Shaping a nanobody against thymic parvalbumin

How does a protein grip a surface that water already suits so well? This site on thymic parvalbumin, a small calcium-binding protein, scatters a little leucine, valine and alanine among charged and polar groups. A binder must cover the greasy spots while compensating each polar group for the water it displaces.

Here is the target: MAITDILSAKDIESALSSCQAADSFNYKSFFSTVGLSSKTPDQIKKVFGILDQDKSGFIEEEELQLFLKNFSSSARVLTSAETKAFLAAGDTDGDGKIGVEEFQSLVKA

Here is the starting nanobody: EVQLVESGGGVVQPGGSLRLSCAASGFFLSDFDQYWYRQAAGIERELIASIYEDGKTNYVDSVKGRFTISRDNSENTMYLQMNSLRAEDTGLYYCASLLTSEEGGILRFKPYWGQGTLVTVSS

In silico complex, binder last:
């Protein structure tokens, strides 16, 4: 199952084009523009599973840096500053990683 | 058998220049994205420059205008030209390539790293 089974290619293109410049990424606007904030909890969980590259059950900082590439292989990697801000927003229990429940909250934030 | 080897680090005065090289074997650089990271003492490795499969480049603000990433596909080598060096540029510089594959319609990403080359900018 590819991410385009859940999200439209047009929305993906719009979201990626709005954050092409380094340090221009904002997770709230990205989730809204890509159309994930309007999806069901089950659909959001499926996206979480795609982002969880090593199937650990968590998105860790290294996976989060590659976040945009899950939407297009040609997308940029996040800067370290973007990655830390994104992790800090999602890691509400302070364990250094984002679980599925934290991810669902982050998407709806 | 995938390997990345950095070279070109050294000691340089502020305002000076260095060119780092990253030679690849076991794959073609032109098929994937490449990156330079740096790590100052006591700090986590940080992305500073990117060159994508299509040749587009991206830089963090702290190096923009001073550093240039490039790729020579005939030599399968990536470079980082560093100009106007400052003391805060001191650190261990790593090249990386992100090798992508597809399994059952799902993209997989595997980063490969070089060993690092040390750049010291001292007055």
């Amino acid at each position: 199952m590819a991410i385009t089974d859940i999200l439209s290619a047009k929305d993906i293109e719009s979201a990626l084009s709005s954050c092409q410049a380094a340090d221009s990424f904002n997770y709230k606007s990205f989730f809204s523009t890509v159309g994930l904030s309007s999806k069901t909890p089950d659909q959001i969980k499926k996206v979480f599973g795609i982002l969880d590259q090593d199937k650990s059950g968590f998105i860790e900082e290294e996976e989060l840096q590659l976040f945009l590439k899950n939407f297009s292989s040609s997308a940029r990697v996040l800067t370290s500053a973007e990655t830390k801000a994104f992790l800090a927003a999602g890691d509400t229990d302070g364990d250094g990683k984002i679980g599925v429940e934290e991810f669902q909250s982050l998407v709806k934030a | 058998e995938v390997q990345l080897v950095e070279s070109g680090g050294g000691v340089v005065q502020p305002g000076g220049s260095l060119r780092l090289s990253c030679a690849a074997s076991g794959f073609f650089l032109s098929d994937f994205d490449q990156y330079w990271y740096r790590q100052a003492a006591g700090i986590e490795r940080e992305l500073i420059a990117s060159i994508y499969e299509d040749g587009k480049t991206n830089y963090v603000d702290s190096v923009k205008g001073r550093f240039t990433i490039s790729r020579d596909n005939s030599e399968n080598t990536m470079y980082l030209q560093m100009n106007s060096l400052r003391a805060e540029d001191t650190g261990l510089y790593y090249c990386a390539s992100l090798l992508t594959s597809e399994e059952g319609g799902i993209l997989r990403f595997k980063p490969y790293w070089g060993q690092g080359t040390l750049v010291t900018v001292s007055s």

All structures and outcomes here are computed, by comparing predicted interfaces, and none is measured. Numbering is sequential along each chain, with no antibody scheme.

At the start, the binder's Asp33 and Glu44 form salt bridges with target Lys69 and Lys84, respectively. Its Tyr35 rests on target Val77, its Tyr37 hydrogen-bonds to target Gln65, and its CDR3 loop lies across target Gln53, Leu66 and Lys69.

Is predicted binding lower or higher after P111F? Higher. The CDR3 proline has no steady partner, whereas phenylalanine settles against Glu62 and Leu66 on a helical stretch of the target. Its ring probably shelters nonpolar surface that proline cannot reach. This mutant becomes the running best.

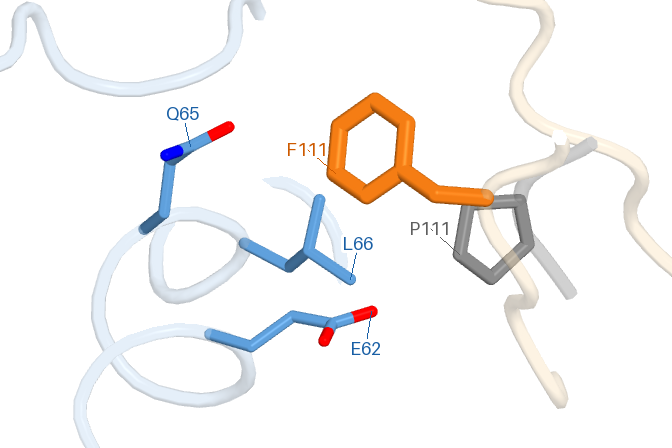
P111F beside target Glu62, Gln65 and Leu66, with the old side chain gray, the new one orange and target residues blue. In every panel, a dashed line is a polar contact in that particular model; the description keeps to bonds found in a majority of the models.

In which direction does Y52W+R108S push modelled binding? Sharply downward. In the running best, binder Tyr52 leans on target Arg76, and binder Arg108 hydrogen-bonds to the backbone of target Gln53. The mutant cannot be placed reliably, so we cannot tell which replacement does the damage.

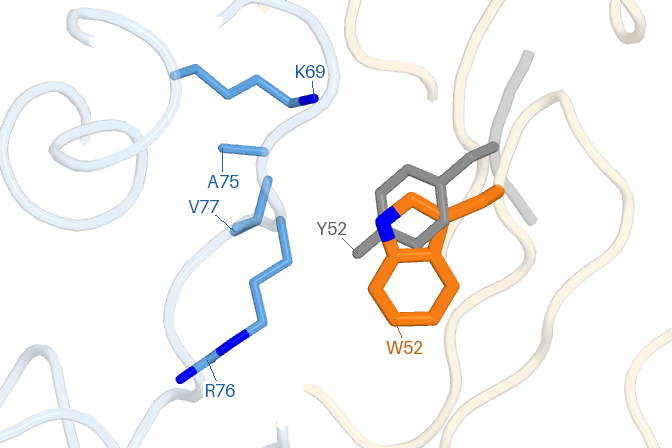
Y52W with target Lys69, Ala75, Arg76 and Val77.

Would N58D+S101Y+F109Y bind any differently from the running best? No, essentially no differently, by prediction. Binder Tyr109 hydrogen-bonds to the backbone of target Lys69 but gives up phenylalanine's contacts with target Gln53, Leu66 and Asn70. Binder position 58 only grazes the target, and 101 stays clear. Gains and losses may cancel, and nothing is kept.

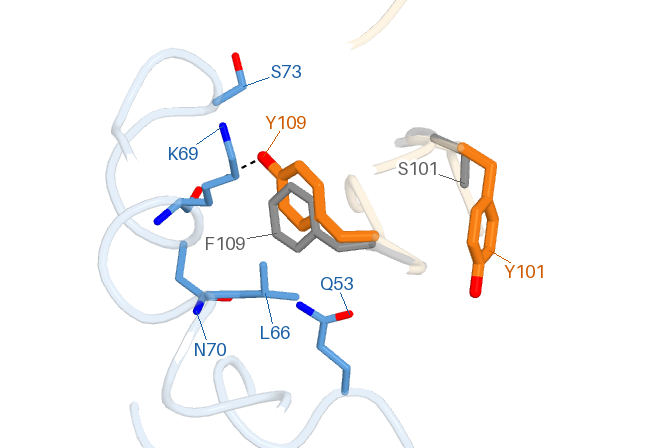
F109Y and S101Y with target Gln53, Leu66, Lys69 and Asn70.

Should we expect T100S+F109Y to boost binding? Yes, a boost is predicted. Binder position 100 makes no lasting contact either way, and Tyr109 keeps only the packing against target Lys69. Binder Leu47 gains target Thr79, while binder Leu107 lets go of target Gln53 and Ser73. The previous mutant shows similar shifts without benefit, so the contacts do not explain this gain. Both replacements carry forward.

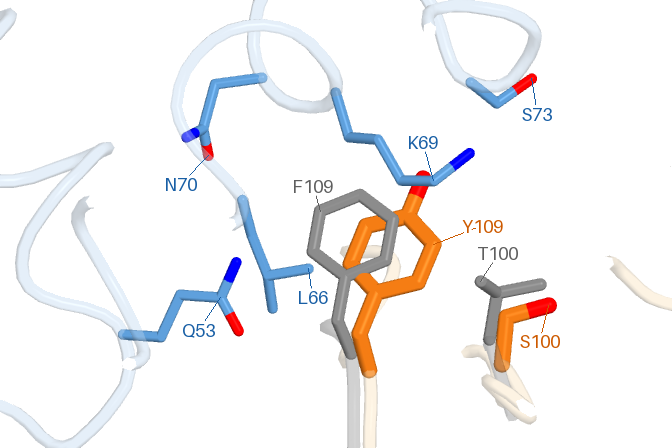
F109Y and T100S with target Gln53, Lys69 and Ser73.

A basic question: what does F32Y do to predicted affinity? It leaves it about the same. Neither ring at this CDR1 position engages the target, so the added hydroxyl presumably has nothing to offer it. The running best stands.

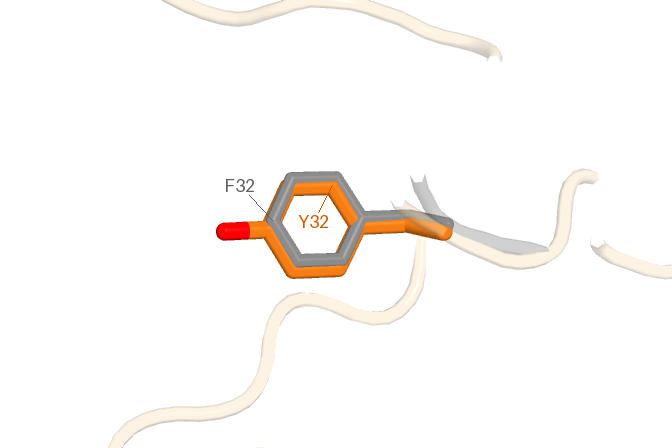
F32Y, with no target residue near enough to draw.

The verdict on L29V+N58D+F111W? Detrimental, as computed. Binder Trp111 reaches target Val77 but loses Gln65. Binder Asp58 keeps asparagine's hydrogen bond to the target backbone at Ala22 but drops the one at Gln20, and binder position 29 remains out of contact. The larger ring may fit less well, though it is not tested alone.

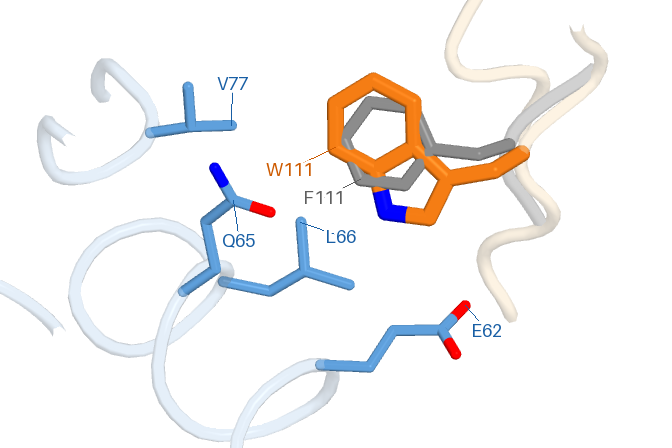
F111W among target Glu62, Gln65, Leu66 and Val77.

Is modelled binding lower or higher after D33L+Y35I? Neither; it is essentially the same. The salt bridge to target Lys69 disappears, but binder Leu33 takes over the contact with target Val77 that binder position 35 surrenders. One nonpolar contact may be standing in for another. The pair is not kept.

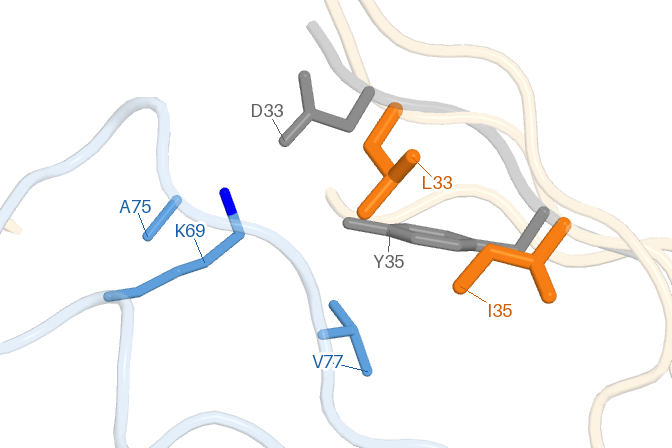
D33L and Y35I near target Lys69, Ala75 and Val77.

In which direction does Y35W+N58I+R108N push predicted binding? Downward. Binder Trp35 adds contact with target Lys69, and binder Ile58 with target Arg76. However, isoleucine's side chain cannot hydrogen-bond to the target backbone at Gln20 and Ala22, and the binder's shorter Asn108 loses target Gln53. The extra packing perhaps fails to repay those polar losses.

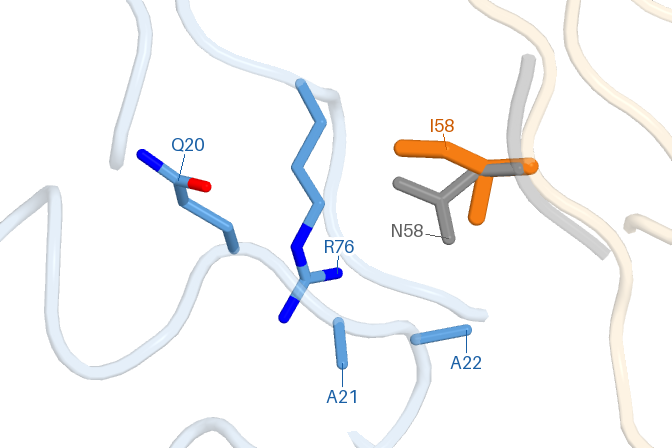
N58I beside target Gln20, Ala21, Ala22 and Arg76.

Would F111L bind any differently from the running best? Yes, more weakly, the prediction says. Binder Phe111 lies against target Glu62, Gln65 and Leu66, whereas leucine merely brushes the first two. This single replacement suggests that being greasy is not enough here, and that the ring's reach and flat face matter.

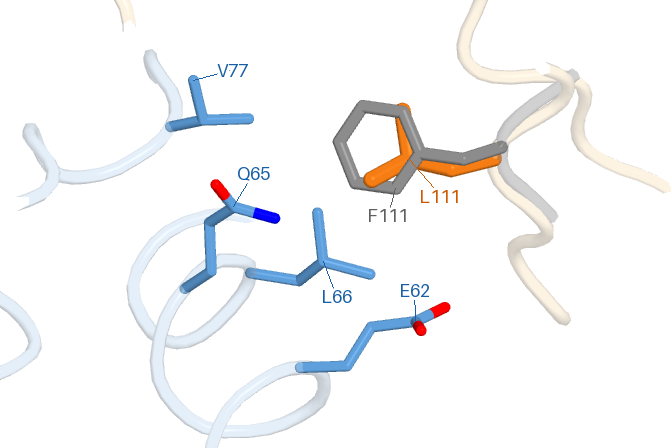
F111L with target Glu62, Gln65, Leu66 and Val77.

Should we expect R108Y to boost binding? No, expect no real change. Binder Arg108 donates a hydrogen bond to the backbone of target Gln53, which tyrosine only skims. That bond seems to be worth little, perhaps because water can replace it. Arginine stays.

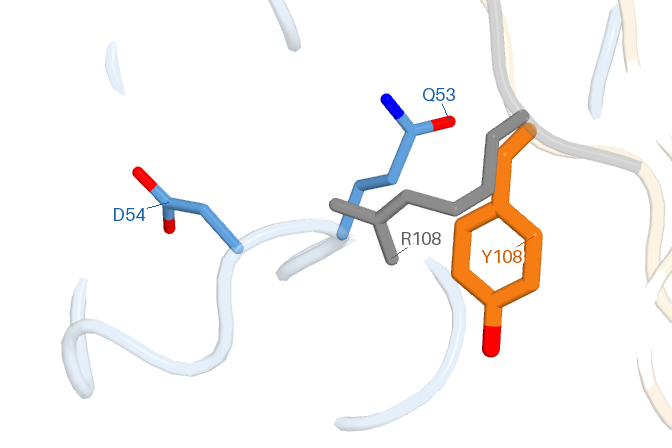
R108Y near target Gln53 and Asp54.

What does D33E+R108P+F111M do to computed affinity? It reduces it greatly. Binder Glu33 preserves the salt bridge with target Lys69, but binder Pro108 hardly meets target Gln53, and binder Met111 only grazes target Gln65. Losing the ring is a plausible cause, and proline may also distort CDR3, but we cannot separate the effects.

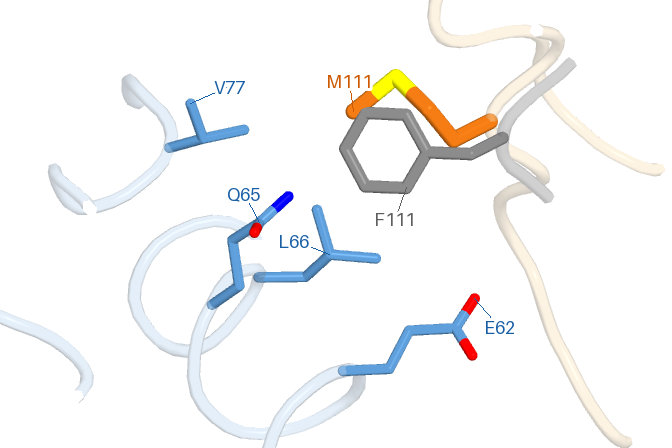
F111M with target Glu62, Gln65, Leu66 and Val77.

The verdict on R108L? Neutral, in the prediction. Leucine gives up the hydrogen bond to target Gln53 and keeps only a glancing contact, as tyrosine does. This strengthens the inference that the bond is dispensable. The running best is unchanged.

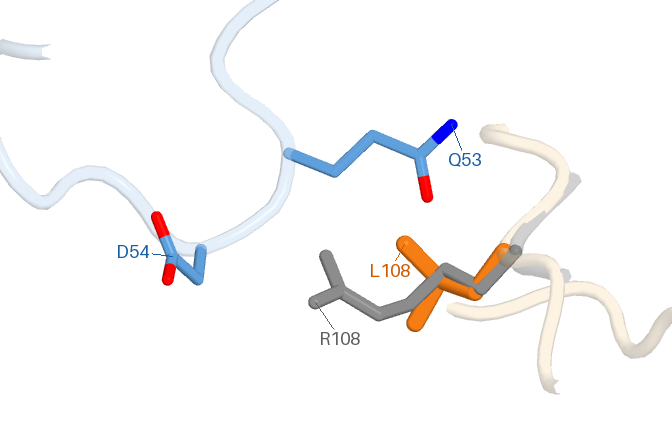
R108L near target Gln53 and Asp54.

Is predicted binding lower or higher after D33R+Y59W? Much lower. Beforehand, binder Asp33 pairs with target Lys69, and binder Tyr59 just brushes target Ala22. Afterward, no trustworthy arrangement emerges. A positive arginine facing that lysine could repel it, although the tryptophan may share the blame.

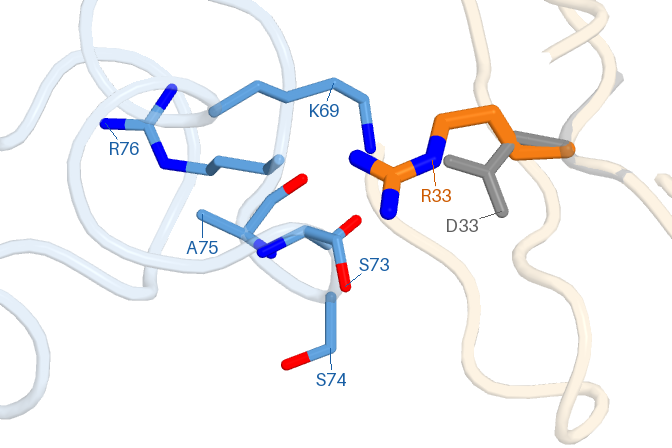
D33R, laid onto the earlier design's pose, with target Lys69, Ser73 and Arg76.

In which direction does S101K push modelled binding? Nowhere; it stays put. Neither serine nor lysine finds a steady partner from this CDR3 position, so the new charge probably faces solvent. We keep serine.

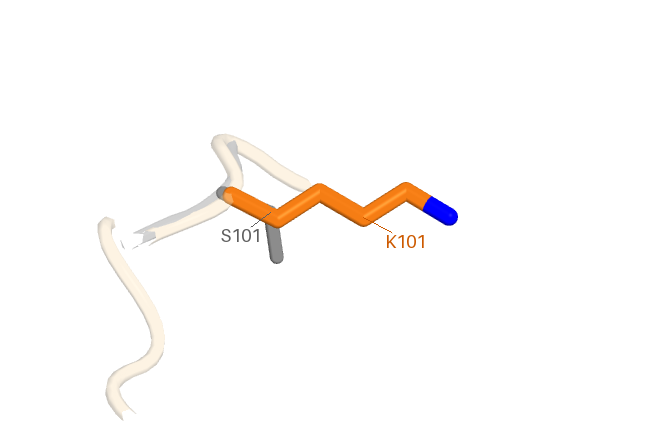
S101K, with no target residue within drawing range.

Would F32Y+Y52L+N58D bind any differently from the running best? Yes, more strongly, as predicted. In the binder's CDR2, position 52 leaves target Arg76 and now only grazes Ser74, while Asp58 holds the backbone of target Ala22 and releases Gln20. F32Y alone is neutral, which points toward the CDR2 pair, but these thinner contacts do not explain the gain. All three enter the running best.

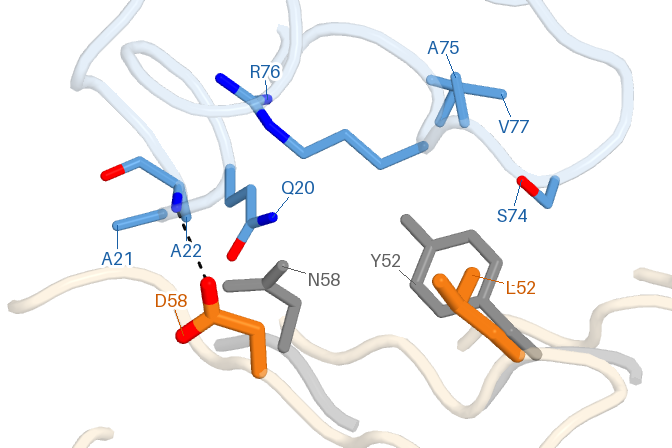
N58D and Y52L with target Gln20, Ala22, Ser74 and Arg76.

Should we expect Q34N+L107D+F111L to boost binding? No, expect a steep decline. Binder Leu111 scarcely reaches target Gln65 and Leu66, where phenylalanine sits snugly. Binder position 34 has no steady contact, and 107 trades a faint touch on target Ser73 for one on Gln53. F111L alone costs less in an earlier background, so its companions may add harm.

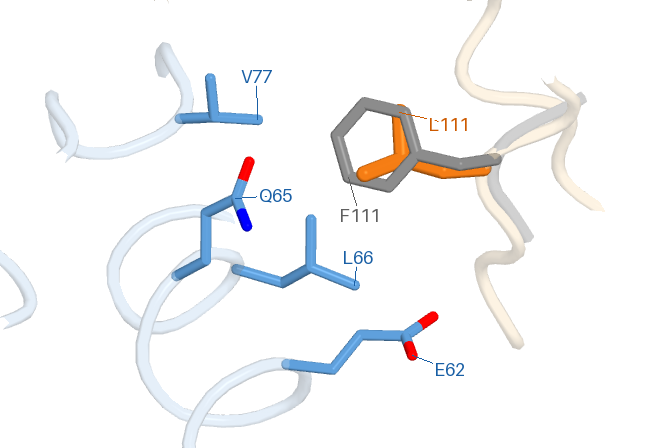
F111L beside target Glu62, Gln65, Leu66 and Val77.

And what does Y35R+L107Q do to predicted affinity? It reduces it severely. In the running best, binder Tyr35 covers target Val77, and binder Leu107 lightly touches target Ser73. The mutant has no dependable placement. A charge beside valine may be costly, but neither replacement is tested alone.

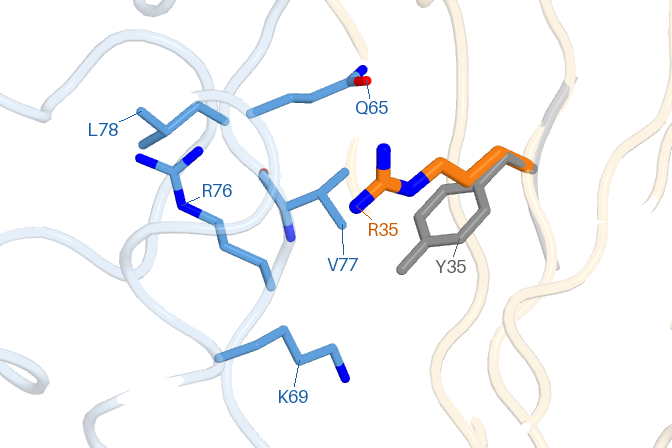
Y35R, laid onto the earlier design's pose, with target Gln65, Lys69 and Val77.

The best design overall carries F32Y+Y52L+N58D+T100S+F109Y+P111F. Its interface is confidently modelled, and it is predicted to bind far better than the start.

Here is its sequence: EVQLVESGGGVVQPGGSLRLSCAASGFFLSDYDQYWYRQAAGIERELIASILEDGKTDYVDSVKGRFTISRDNSENTMYLQMNSLRAEDTGLYYCASLLSSEEGGILRYKFYWGQGTLVTVSS

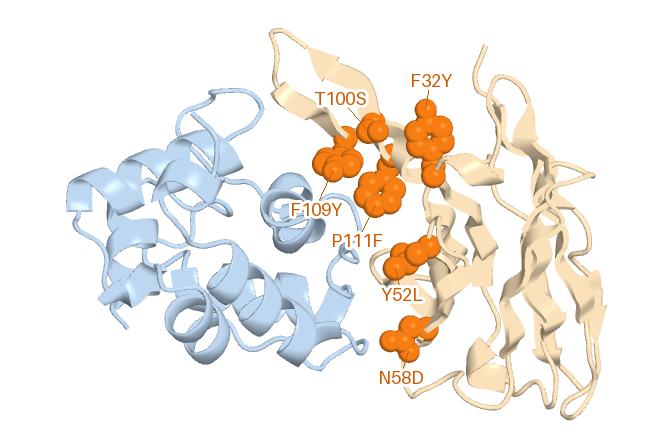
The whole final complex, with the target pale blue, the binder pale orange and side chains that differ from the start as orange spheres.

So what does this target want? Most clearly, the predictions favor phenylalanine at binder position 111, against target Gln65 and Leu66. Nearby, the binder's Leu98 and Tyr109 flank target Lys69 while its Asp33 supplies the opposite charge, and its Tyr35 covers target Val77. The binder's Ser100 with Tyr109, and its Tyr32 with Leu52 and Asp58, are favored only as groups. Its framework adds contacts that no mutant tests directly: Tyr37 bonds to target Gln65, Glu44 pairs with target Lys84, and nonpolar Leu47 and Val60 meet target Thr79.

The predictions tolerate some variety at binder positions 32, 101 and 108. They disfavor leucine at 111 and, less certainly because other replacements come along, methionine or tryptophan there, arginine at 33 or 35, tryptophan at 52, polar side chains at 107 and proline at 108.